Q: The target is a bacterial cupin domain-containing protein: MKGGNPMEAKTFEVKTPLLTGGRSIMPLARTDLVSVGLNFYSPGRKNSLHTHPGEDHAFVVLDGQVTFYDKDDNATVLKKGQGIMLPEGWYYRFENTGARPLALLRFSAWKQGRKIARVEATGRTRGEDATEYEHVDGTPVEGQYWELS

The starting antibody Fv, with each chain numbered sequentially, is: VH: DVQLQESGPSLVKPSQTLSLTCSVTGDSISSGLWSWIRKFPGNRLEYMGYVSDSGSTYYNPSLKSRISITRDTSKNQYYLDLNSVTTEDTATYYCANNDLAYWGQGTLVTVSA VL: DIVLTQSPATLSVTPGNSVSLSCRASQSVEGYLHWYQQKSHESPRLLIKAASFLASGIPSRFSGSGSGTDFTLSINSVETEDFGMYFCQQYNEFPLTFGGGTKLEIK

A model of the two together, with the target as the first chain:
Amino acid sequence: MKGGNPMEAKTFEVKTPLLTGGRSIMPLARTDLVSVGLNFYSPGRKNSLHTHPGEDHAFVVLDGQVTFYDKDDNATVLKKGQGIMLPEGWYYRFENTGARPLALLRFSAWKQGRKIARVEATGRTRGEDATEYEHVDGTPVEGQYWELS
Amino acid sequence: DVQLQESGPSLVKPSQTLSLTCSVTGDSISSGLWSWIRKFPGNRLEYMGYVSDSGSTYYNPSLKSRISITRDTSKNQYYLDLNSVTTEDTATYYCANNDLAYWGQGTLVTVSA
Amino acid sequence: DIVLTQSPATLSVTPGNSVSLSCRASQSVEGYLHWYQQKSHESPRLLIKAASFLASGIPSRFSGSGSGTDFTLSINSVETEDFGMYFCQQYNEFPLTFGGGTKLEIK
């Protein structure tokens, strides 16, 4: 990768290590303008209320059920085949409210190239964009993967 | 190690509310799903529902509006309330963690006049 | 609700022999099925996760297989401590449901 931005088309697979609990974030593909990732959340797992200045997010539910909450705790339930667009500055959190693992395909896009990716509801900024790194919080099942079927 | 323990009355009269406590040690209930399950005489198991760390709940439709599951994260406890019980609610009640990997010992509750 | 049908209801076996227990779902649960053992006066013990993965601390004589609607729990060379009830449980969708159980008893 020259200069950090790919010059050729790259393929990727939508899969991640299977967890018995916890959650993971798997980077799949990126350029300086767009990233694609996979969030895999066990039942009941959630993230914190946050927003992404200068960065739009979208999610598509590949499997399972998710509930998105806005800053006022208004709930939106999404299931397989449904998605949500989260413009920059929009506060959200989500939770796996289903019985089976949740697989969310995530798209991120930057208005003027990469910046600080996340601001917590408290106003704290988070460090670099976690979507650039695999993040596993849980116990992987050895040799097993969740895969899009 | 996660450990769960049920506590509450062993005898409840018909039409009363059955109330149980699950005390959790070795993990915080501020994460994950926390479930109640019961086993009837004759070995039939029934999933009753859960409460999540965010306070979200799921209740088995078979229990309709009789069930309430709540939590107190400061005590690391969660609770079952089952209203308007009948003798058909006689069962051993278990609490369990989110993937049902760790179960409490179970507590037998008899509903009898 | 997803119905899980276990067979046989009772299985009599001489220690040292191998057995297989069946769990059939009324609709596909993919691989989202657990197996439990429950001895008299004890809580259920998780044996097999996600159809085929041995739970922590479970002897390797236990194994699980299957996907979709048909699942099998196998016990290679049954030991005296293995006698008791065995339940399958699906977590494909709520409510979580359990099979009616198979009693494994000494012949």
């Amino acid at each position: 990768m020259k200069g950090g931005n790919p010059m050729e088309a790259k393929t990727f697979e939508v899969k991640t290590p299977l967890l018995t609990g916890g959650r993971s974030i798997m980077p799949l593909a990126r350029t300086d303008l767009v990233s694609v990732g996979l969030n895999f959340y066990s039942p009941g797992r959630k993230n914190s209320l946050h927003t992404h200045p200068g960065e739009d997010h979208a999610f598509v539910v590949l499997d399972g059920q998710v509930t998105f909450y806005d800053k006022d705790d208004n709930a939106t339930v999404l299931k397989k085949g449904q998605g949500i667009m989260l413009p920059e500055g929009w506060y959200y959190r989500f939770e796996n409210t289903g019985a089976r693992p949740l697989a969310l395909l995530r798209f991120s896009a930057w208005k003027q190239g990469r910046k600080i990716a996340r601001v917590e509801a408290t106003g704290r900024t988070r460090g670099e964009d976690a979507t650039e790194y695999e993040h596993v919080d849980g116990t992987p099942v050895e040799g097993q993967y969740w895969e899009l079927s | 190690d996660v450990q769960l323990q049920e506590s509450g009355p062993s005898l409840v009269k018909p039409s009363q509310t059955l109330s149980l406590t699950c005390s959790v040690t070795g993990d915080s209930i501020s994460s994950g799903l926390w479930s109640w399950i019961r086993k009837f005489p004759g070995n039939r198991l029934e999933y009753m529902g859960y409460v999540s760390d965010s306070g979200s709940t799921y209740y088995n439709p078979s229990l309709k509006s009789r069930i309430s599951i709540t939590r107190d994260t400061s005590k690391n406890q969660y609770y079952l309330d089952l209203n308007s019980v009948t003798t058909e609610d006689t069962a051993t009640y278990y609490c369990a963690n989110n993937d049902l990997a760790y179960w409490g010992q179970g507590t037998l509750v008899t509903v009898s006049a | 609700d997803i119905v899980l049908t276990q067979s046989p209801a009772t299985l009599s076996v001489t220690p040292g022999n191998s057995v297989s227990l069946s769990c059939r779902a009324s609709q596909s649960v993919e691989g989202y099925l657990h197996w439990y053992q429950q001895k008299s006066h004890e809580s259920p013990r998780l044996l097999i996760k996600a159809a085929s993965f041995l739970a922590s601390g479970i002897p390797s004589r236990f194994s699980g297989s299957g996907s979709g609607t048909d699942f099998t729990l196998s016990i290679n060379s049954v030991e005296t401590e293995d006698f008791g009830m065995y339940f399958c449980q699906q977590y494909n969708e709520f409510p979580l449901t359990f099979g009616g159980g198979t009693k494994l008893e000494i012949k």

Every structure and binding outcome here is a computed estimate, and none has been measured.

In what direction, if any, would light-chain Y32R in CDR-L1 move binding?

A: Sharply downward, the predictions say. Tyr32 rests against the target's Arg100 and Pro101, whereas the arginine variant has no reliable pose. Trading an aromatic ring for a positive charge beside Arg100 probably costs packing and adds repulsion. The starting design remains the current lead.

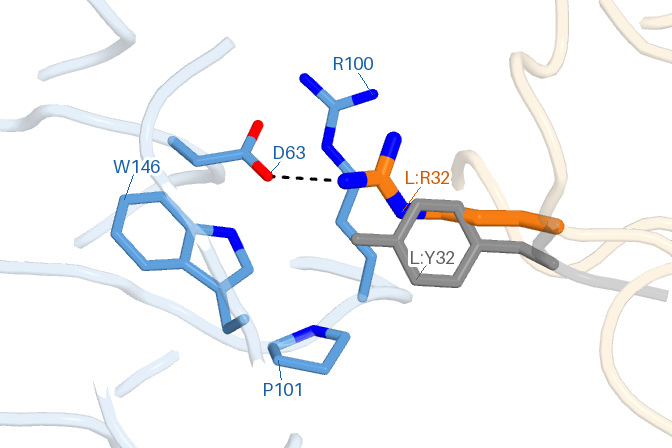
Light-chain Y32R near Asp63, Arg100, Pro101 and Trp146, with the old side chain gray, the new one orange and target residues blue. Only one of the repeated predictions is pictured each time, with dashes for its possible hydrogen bonds; only those that persist from model to model count as bonds in the text.

Q: True or false: heavy-chain S31D in CDR-H1 weakens binding.

A: False, it is predicted to strengthen it, and the swap joins the current lead. Ser31 hydrogen-bonds to the target's Arg45, while Asp31 only grazes Gly44, Arg45 and Lys46. An acid may suit this basic loop, but such light contact does not explain the gain.

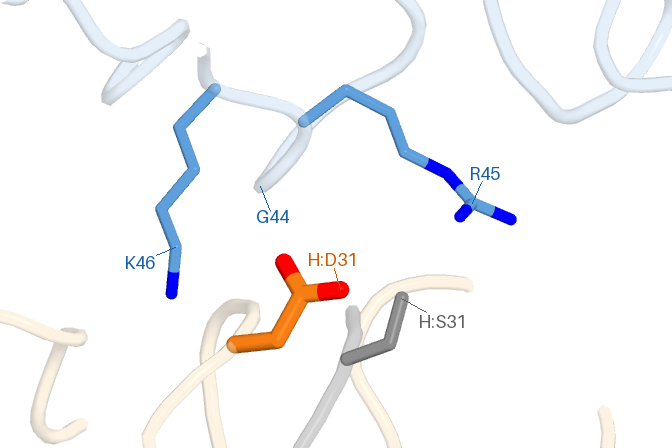
Heavy-chain S31D beside the target's Gly44, Arg45 and Lys46.

Q: Does combining heavy-chain S52R and S54V with light-chain F53Y and F94T retain, exceed or fall short of the current lead's binding?

A: It falls far short in the predictions. In CDR-H2, Ser52 and Ser54 sit at the edge of the target's Glu95, with Ser54 also near Tyr69 and Arg93. Light-chain Phe53 lies against the target's Leu18, Thr20, Val141 and Gln144, and Phe94 against Gly98 and Ala99. The variant yields no trustworthy pose. Crowding by arginine or the loss of a ring could matter, but no swap can be singled out, and none is kept.

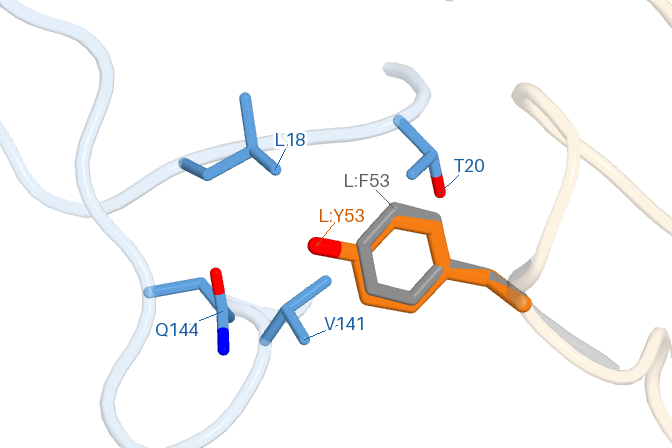
Light-chain F53Y, laid onto the earlier pose, with the target's Leu18, Thr20, Val141 and Gln144.

Q: What happens to affinity with light-chain F94L alone, in CDR-L3?

A: Predicted affinity falls, so Phe94 stays. Leucine still meets the target's Gly98 and Ala99, but a flat ring may cover these small loop residues better. Elsewhere, heavy-chain Ser54 replaces Asp53 in packing against the target's Lys46, and Asp53 is no longer close to Glu95.

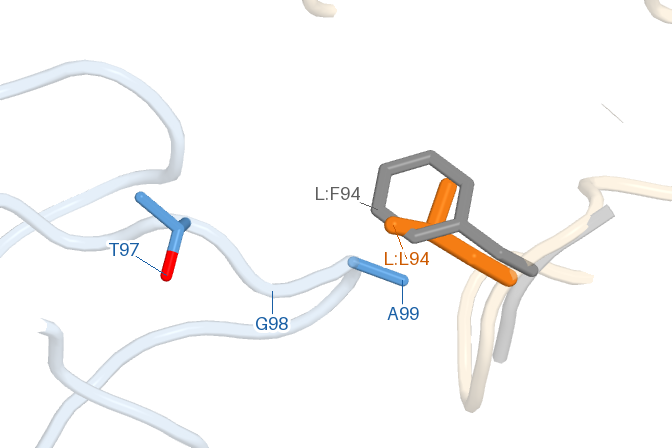
Light-chain F94L beside the target's Thr97, Gly98 and Ala99.

Q: Which way, if any, do heavy-chain D53G, S56N and N98E move binding, together with light-chain G31K?

A: Upward, as modelled, and all four enter the current lead. In CDR-H3, Asn98 hydrogen-bonds to the backbone of the target's Pro43. Glu98 instead lies against Gly21, bonds to the Gly22 backbone and forms a salt bridge with Arg45.

In CDR-H2, Gly53 gives up the aspartate's salt bridge with the target's Lys46, but also removes a negative charge near Glu95. Asn56 hydrogen-bonds to Tyr69 and Glu95, where serine only brushed Tyr69. Light-chain position 31 makes no lasting contact either way. Heavy-chain Asp99 gains a bond to the target's Thr20, while Tyr50 loses one to the Thr97 backbone. Better placement of charge may help, though the credit belongs to the set.

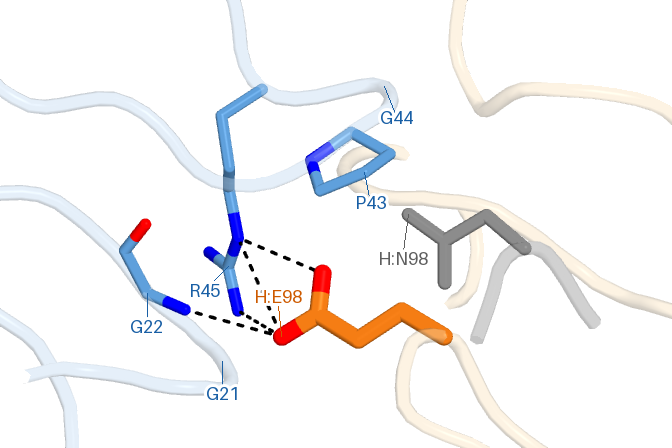
Heavy-chain N98E with the target's Gly21, Gly22, Pro43, Gly44 and Arg45.

Q: True or false: heavy-chain G32N in CDR-H1 makes a weaker binder.

A: True, it is predicted to be weaker, and Gly32 stays. Both residues make the same backbone hydrogen bond with the target's Gly44, so the contacts leave the drop unexplained. Glycine may allow a loop shape that asparagine adopts less easily.

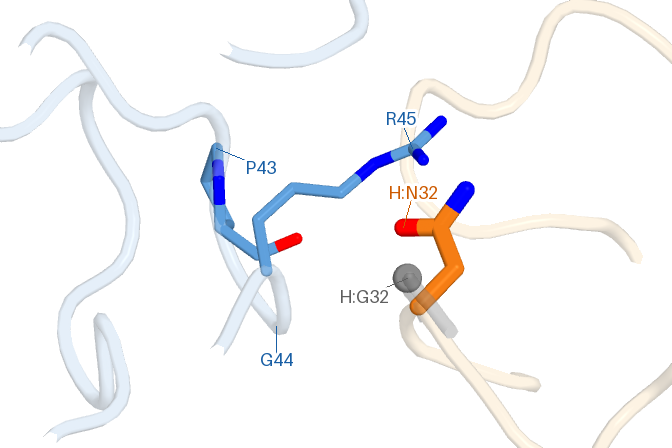
Heavy-chain G32N beside the target's Pro43, Gly44 and Arg45.

Q: Does heavy-chain D31Q match, beat or fall short of the current lead?

A: Its computed binding falls short. By now Asp31 lies against the target's Arg45 and forms salt bridges with Arg45 and Lys46. Glutamine keeps the packing and bonds to the Lys46 backbone, but forms no salt bridge, and heavy-chain Asp99 loses its bond to Thr20. These losses may contribute, without showing that only an acid will serve. Asp31 stays.

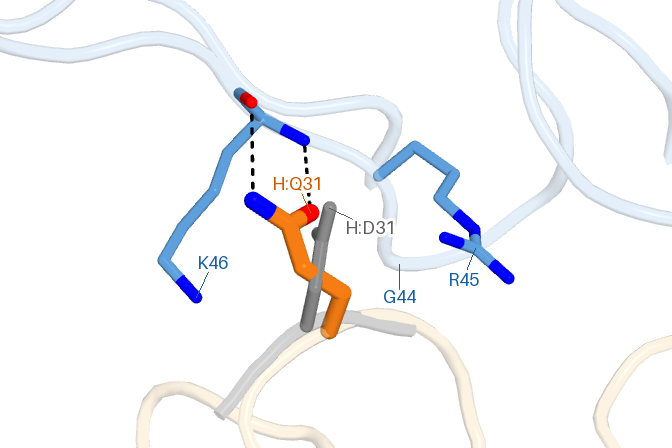
Heavy-chain D31Q with the target's Gly44, Arg45 and Lys46.

Q: What happens to affinity when heavy-chain Y50D and N56D come in with light-chain K49Y and F53L?

A: Predicted affinity drops steeply, and the set is discarded. In CDR-H2, Asp50 loses the tyrosine's faint contact with the target's Thr97. Asp56 replaces hydrogen bonds to Tyr69 and Glu95 with a like charge near Glu95, and heavy-chain Ser52 loses its bond there too.

In the light chain, framework Tyr49 reaches the target's Leu18 as well as Thr20, but Leu53 keeps only Gln144, letting go of Leu18 and Val141. Repulsion and thinner packing are both plausible causes, and a new salt bridge from heavy-chain Asp27 to Arg45 does not compensate.

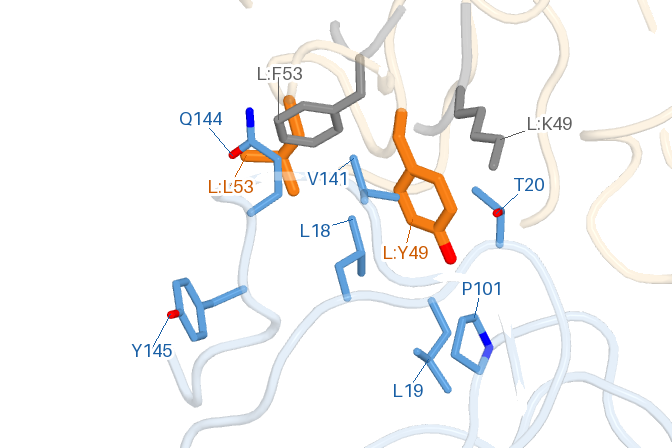
Light-chain K49Y and F53L with the target's Leu18, Thr20, Val141, Gln144 and nearby residues.

Q: In what direction, if any, would heavy-chain L33G in CDR-H1 move binding?

A: Upward in the predictions, so Gly33 joins the current lead. Leu33 presses against the target's Pro43 and Gly44, whereas glycine makes a backbone hydrogen bond with Pro43, and heavy-chain Tyr50 now packs against Gly44.

The rest of CDR-H1 changes partners. Asp27 takes over the Arg45 salt bridge from Asp31, which gains a backbone bond with Lys46, while Ser30 and Gly32 lose their bonds to the target. Removing the side chain seems to let the two loops settle together more favorably.

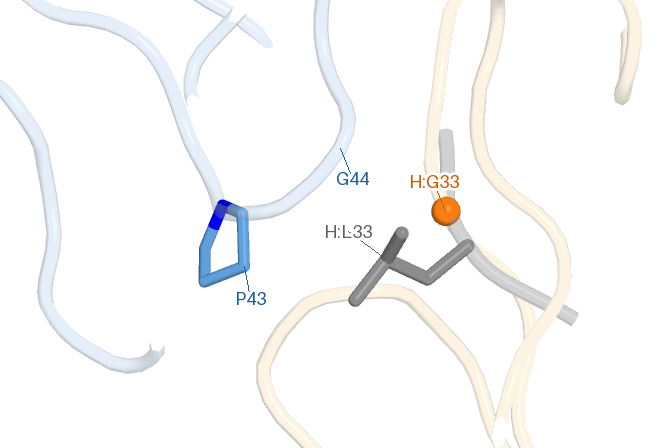
Heavy-chain L33G beside the target's Pro43 and Gly44.

Q: True or false: heavy-chain G33Y weakens binding.

A: True, by prediction, and Gly33 stays. Tyrosine replaces the backbone bond to the target's Pro43 with packing against Pro43, Gly44, Thr97 and Gly98, plus hydrogen bonds to the backbone of Asn96, Thr97 and Gly98. Yet the neighboring contacts revert to the pattern seen with leucine. Bulk here apparently imposes a less favorable arrangement, even when the side chain itself looks well engaged.

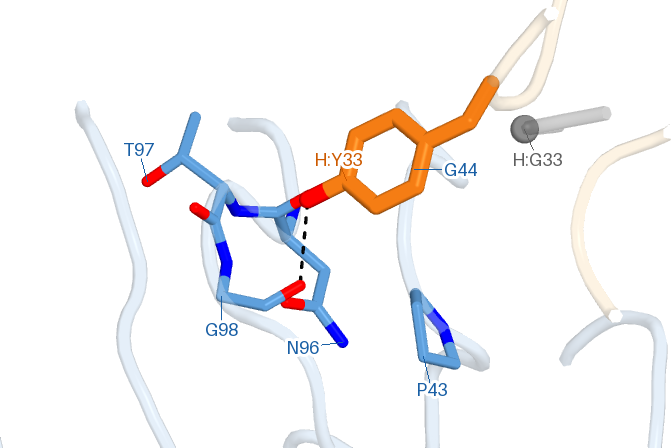
Heavy-chain G33Y with the target's Pro43, Gly44, Asn96, Thr97 and Gly98.

Q: Does heavy-chain Y102V in CDR-H3 retain, exceed or fall short of the current lead's binding?

A: It roughly retains the predicted binding, so the current lead is unchanged. Tyr102 packs and hydrogen-bonds with the target's Thr20, while valine makes no lasting contact. The salt bridge from heavy-chain Asp27 to Arg45 also disappears. Both interactions appear dispensable here.

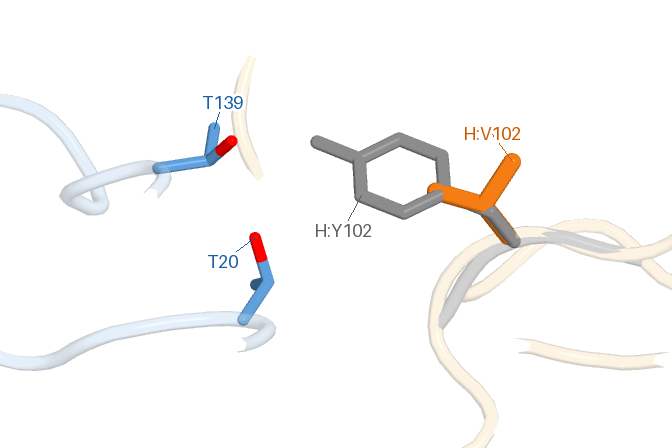
Heavy-chain Y102V near the target's Thr20 and Thr139.

Q: What happens to affinity with heavy-chain Y50W, G53T and Y102Q plus light-chain E30Y?

A: Computed affinity falls a long way, and none is kept. Trp50 holds the target's Gly44 but loses Pro43. Thr53 loses glycine's backbone bond with Gly44 and only skims Lys46, while Gln102 leaves Thr20. Heavy-chain Gly33 and Asp31 also lose their backbone bonds. In CDR-L1, Tyr30 trades the glutamate's salt bridge with the target's Arg100 for a glancing contact.

Since valine is tolerated at 102, crowding around Gly44 or the lost Arg100 pairing seems the likelier cause, though this step cannot separate them.

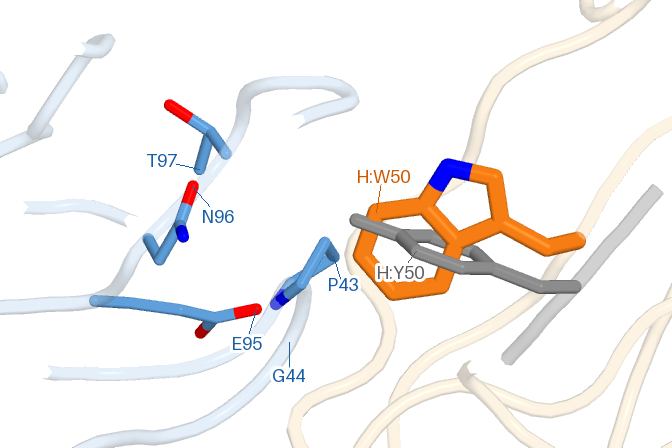
Heavy-chain Y50W with the target's Pro43, Gly44, Glu95, Asn96 and Thr97.

Q: Which way, if any, would heavy-chain D31K move binding?

A: Neither way; predicted binding stays about level, and Asp31 remains. Lysine keeps the packing against the target's Arg45 and the backbone bond with Lys46. It loses the Lys46 salt bridge and brings a like charge near Arg45, but pairs with the target's Asp137. Light-chain Lys49 also gains contact with Leu19. The new charge partner may offset the losses, which would explain why either charge is workable.

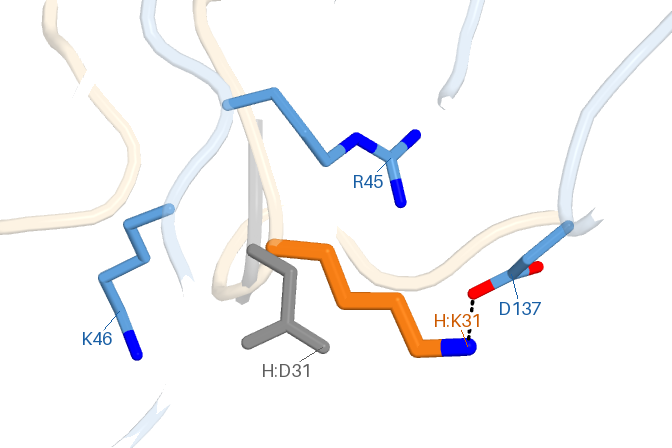
Heavy-chain D31K with the target's Arg45, Lys46 and Asp137.

Q: True or false: heavy-chain D31Y with light-chain E30D, Y91R and L96F makes a weaker binder.

A: True, it is predicted to be far weaker, and it adopts a different pose. Heavy-chain Tyr31 lies against the target's Tyr133, away from Arg45 and Lys46. Light-chain Asp30 has no stable contact in place of the Arg100 salt bridge. In CDR-L3, Arg91 bonds to the target's Gly113 backbone, where Tyr91 covered Pro101, and Phe96 meets Gln112 and Gly113, where Leu96 brushed Ala99. With the whole binder displaced, these contacts say little about any single swap. The set is dropped.

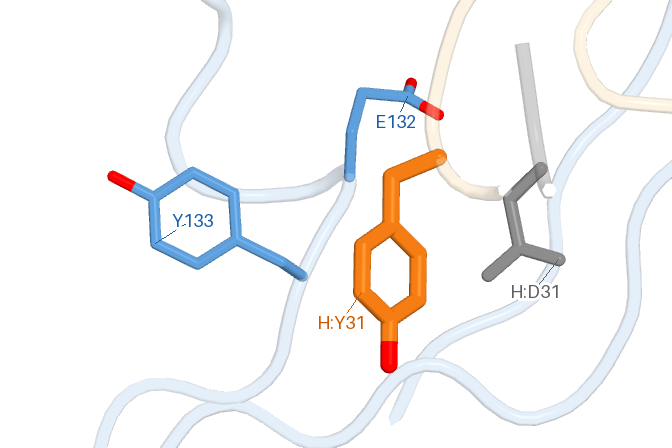
Heavy-chain D31Y, with the old binder laid onto the new pose, near the target's Glu132 and Tyr133.

Q: Which design comes out best overall?

A: The one carrying heavy-chain S31D, L33G, D53G, S56N and N98E with light-chain G31K. It is predicted to bind far better than the start, with a confidently modelled interface: VH: DVQLQESGPSLVKPSQTLSLTCSVTGDSISDGGWSWIRKFPGNRLEYMGYVSGSGNTYYNPSLKSRISITRDTSKNQYYLDLNSVTTEDTATYYCANEDLAYWGQGTLVTVSA VL: DIVLTQSPATLSVTPGNSVSLSCRASQSVEKYLHWYQQKSHESPRLLIKAASFLASGIPSRFSGSGSGTDFTLSINSVETEDFGMYFCQQYNEFPLTFGGGTKLEIK

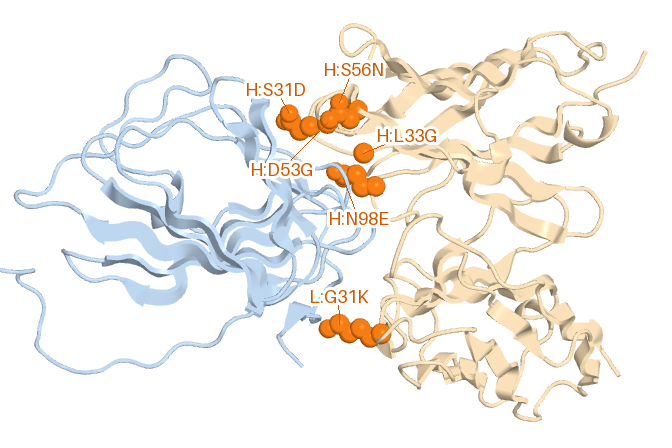
The final complex, with the target pale blue, the binder pale orange and side chains that differ from the start as orange spheres.

Q: What does this target want from a binder?

A: The predictions favor close backbone contact along the target's loop from Pro43 to Lys46. Glycine suits heavy-chain 32 and 33, and probably 53, though that position is never tested alone. Heavy-chain Asp27, Asp31 and Glu98 pair with the target's Arg45 and Lys46, although position 31 also accepts lysine. Neutral hydrogen-bonding residues, such as heavy-chain Ser52 and Ser54, suit the strand bearing Glu95. CDR-H3 engages the target's Thr20 to Gly22, but can spare Tyr102.

In the light chain, the predictions favor aromatic rings at 32 and 94, against the target's Gly98 to Pro101. The best design also keeps Tyr91 on Pro101, Phe53 on Leu18 and Gln144, and Glu30 and Asn92 engaging Arg100.

They disfavor bulk at heavy-chain 32 and 33, arginine at light-chain 32 and leucine at light-chain 94. On the weaker evidence of combined swaps, they also argue against acids near the target's Glu95 and against giving up the salt bridge to Arg100.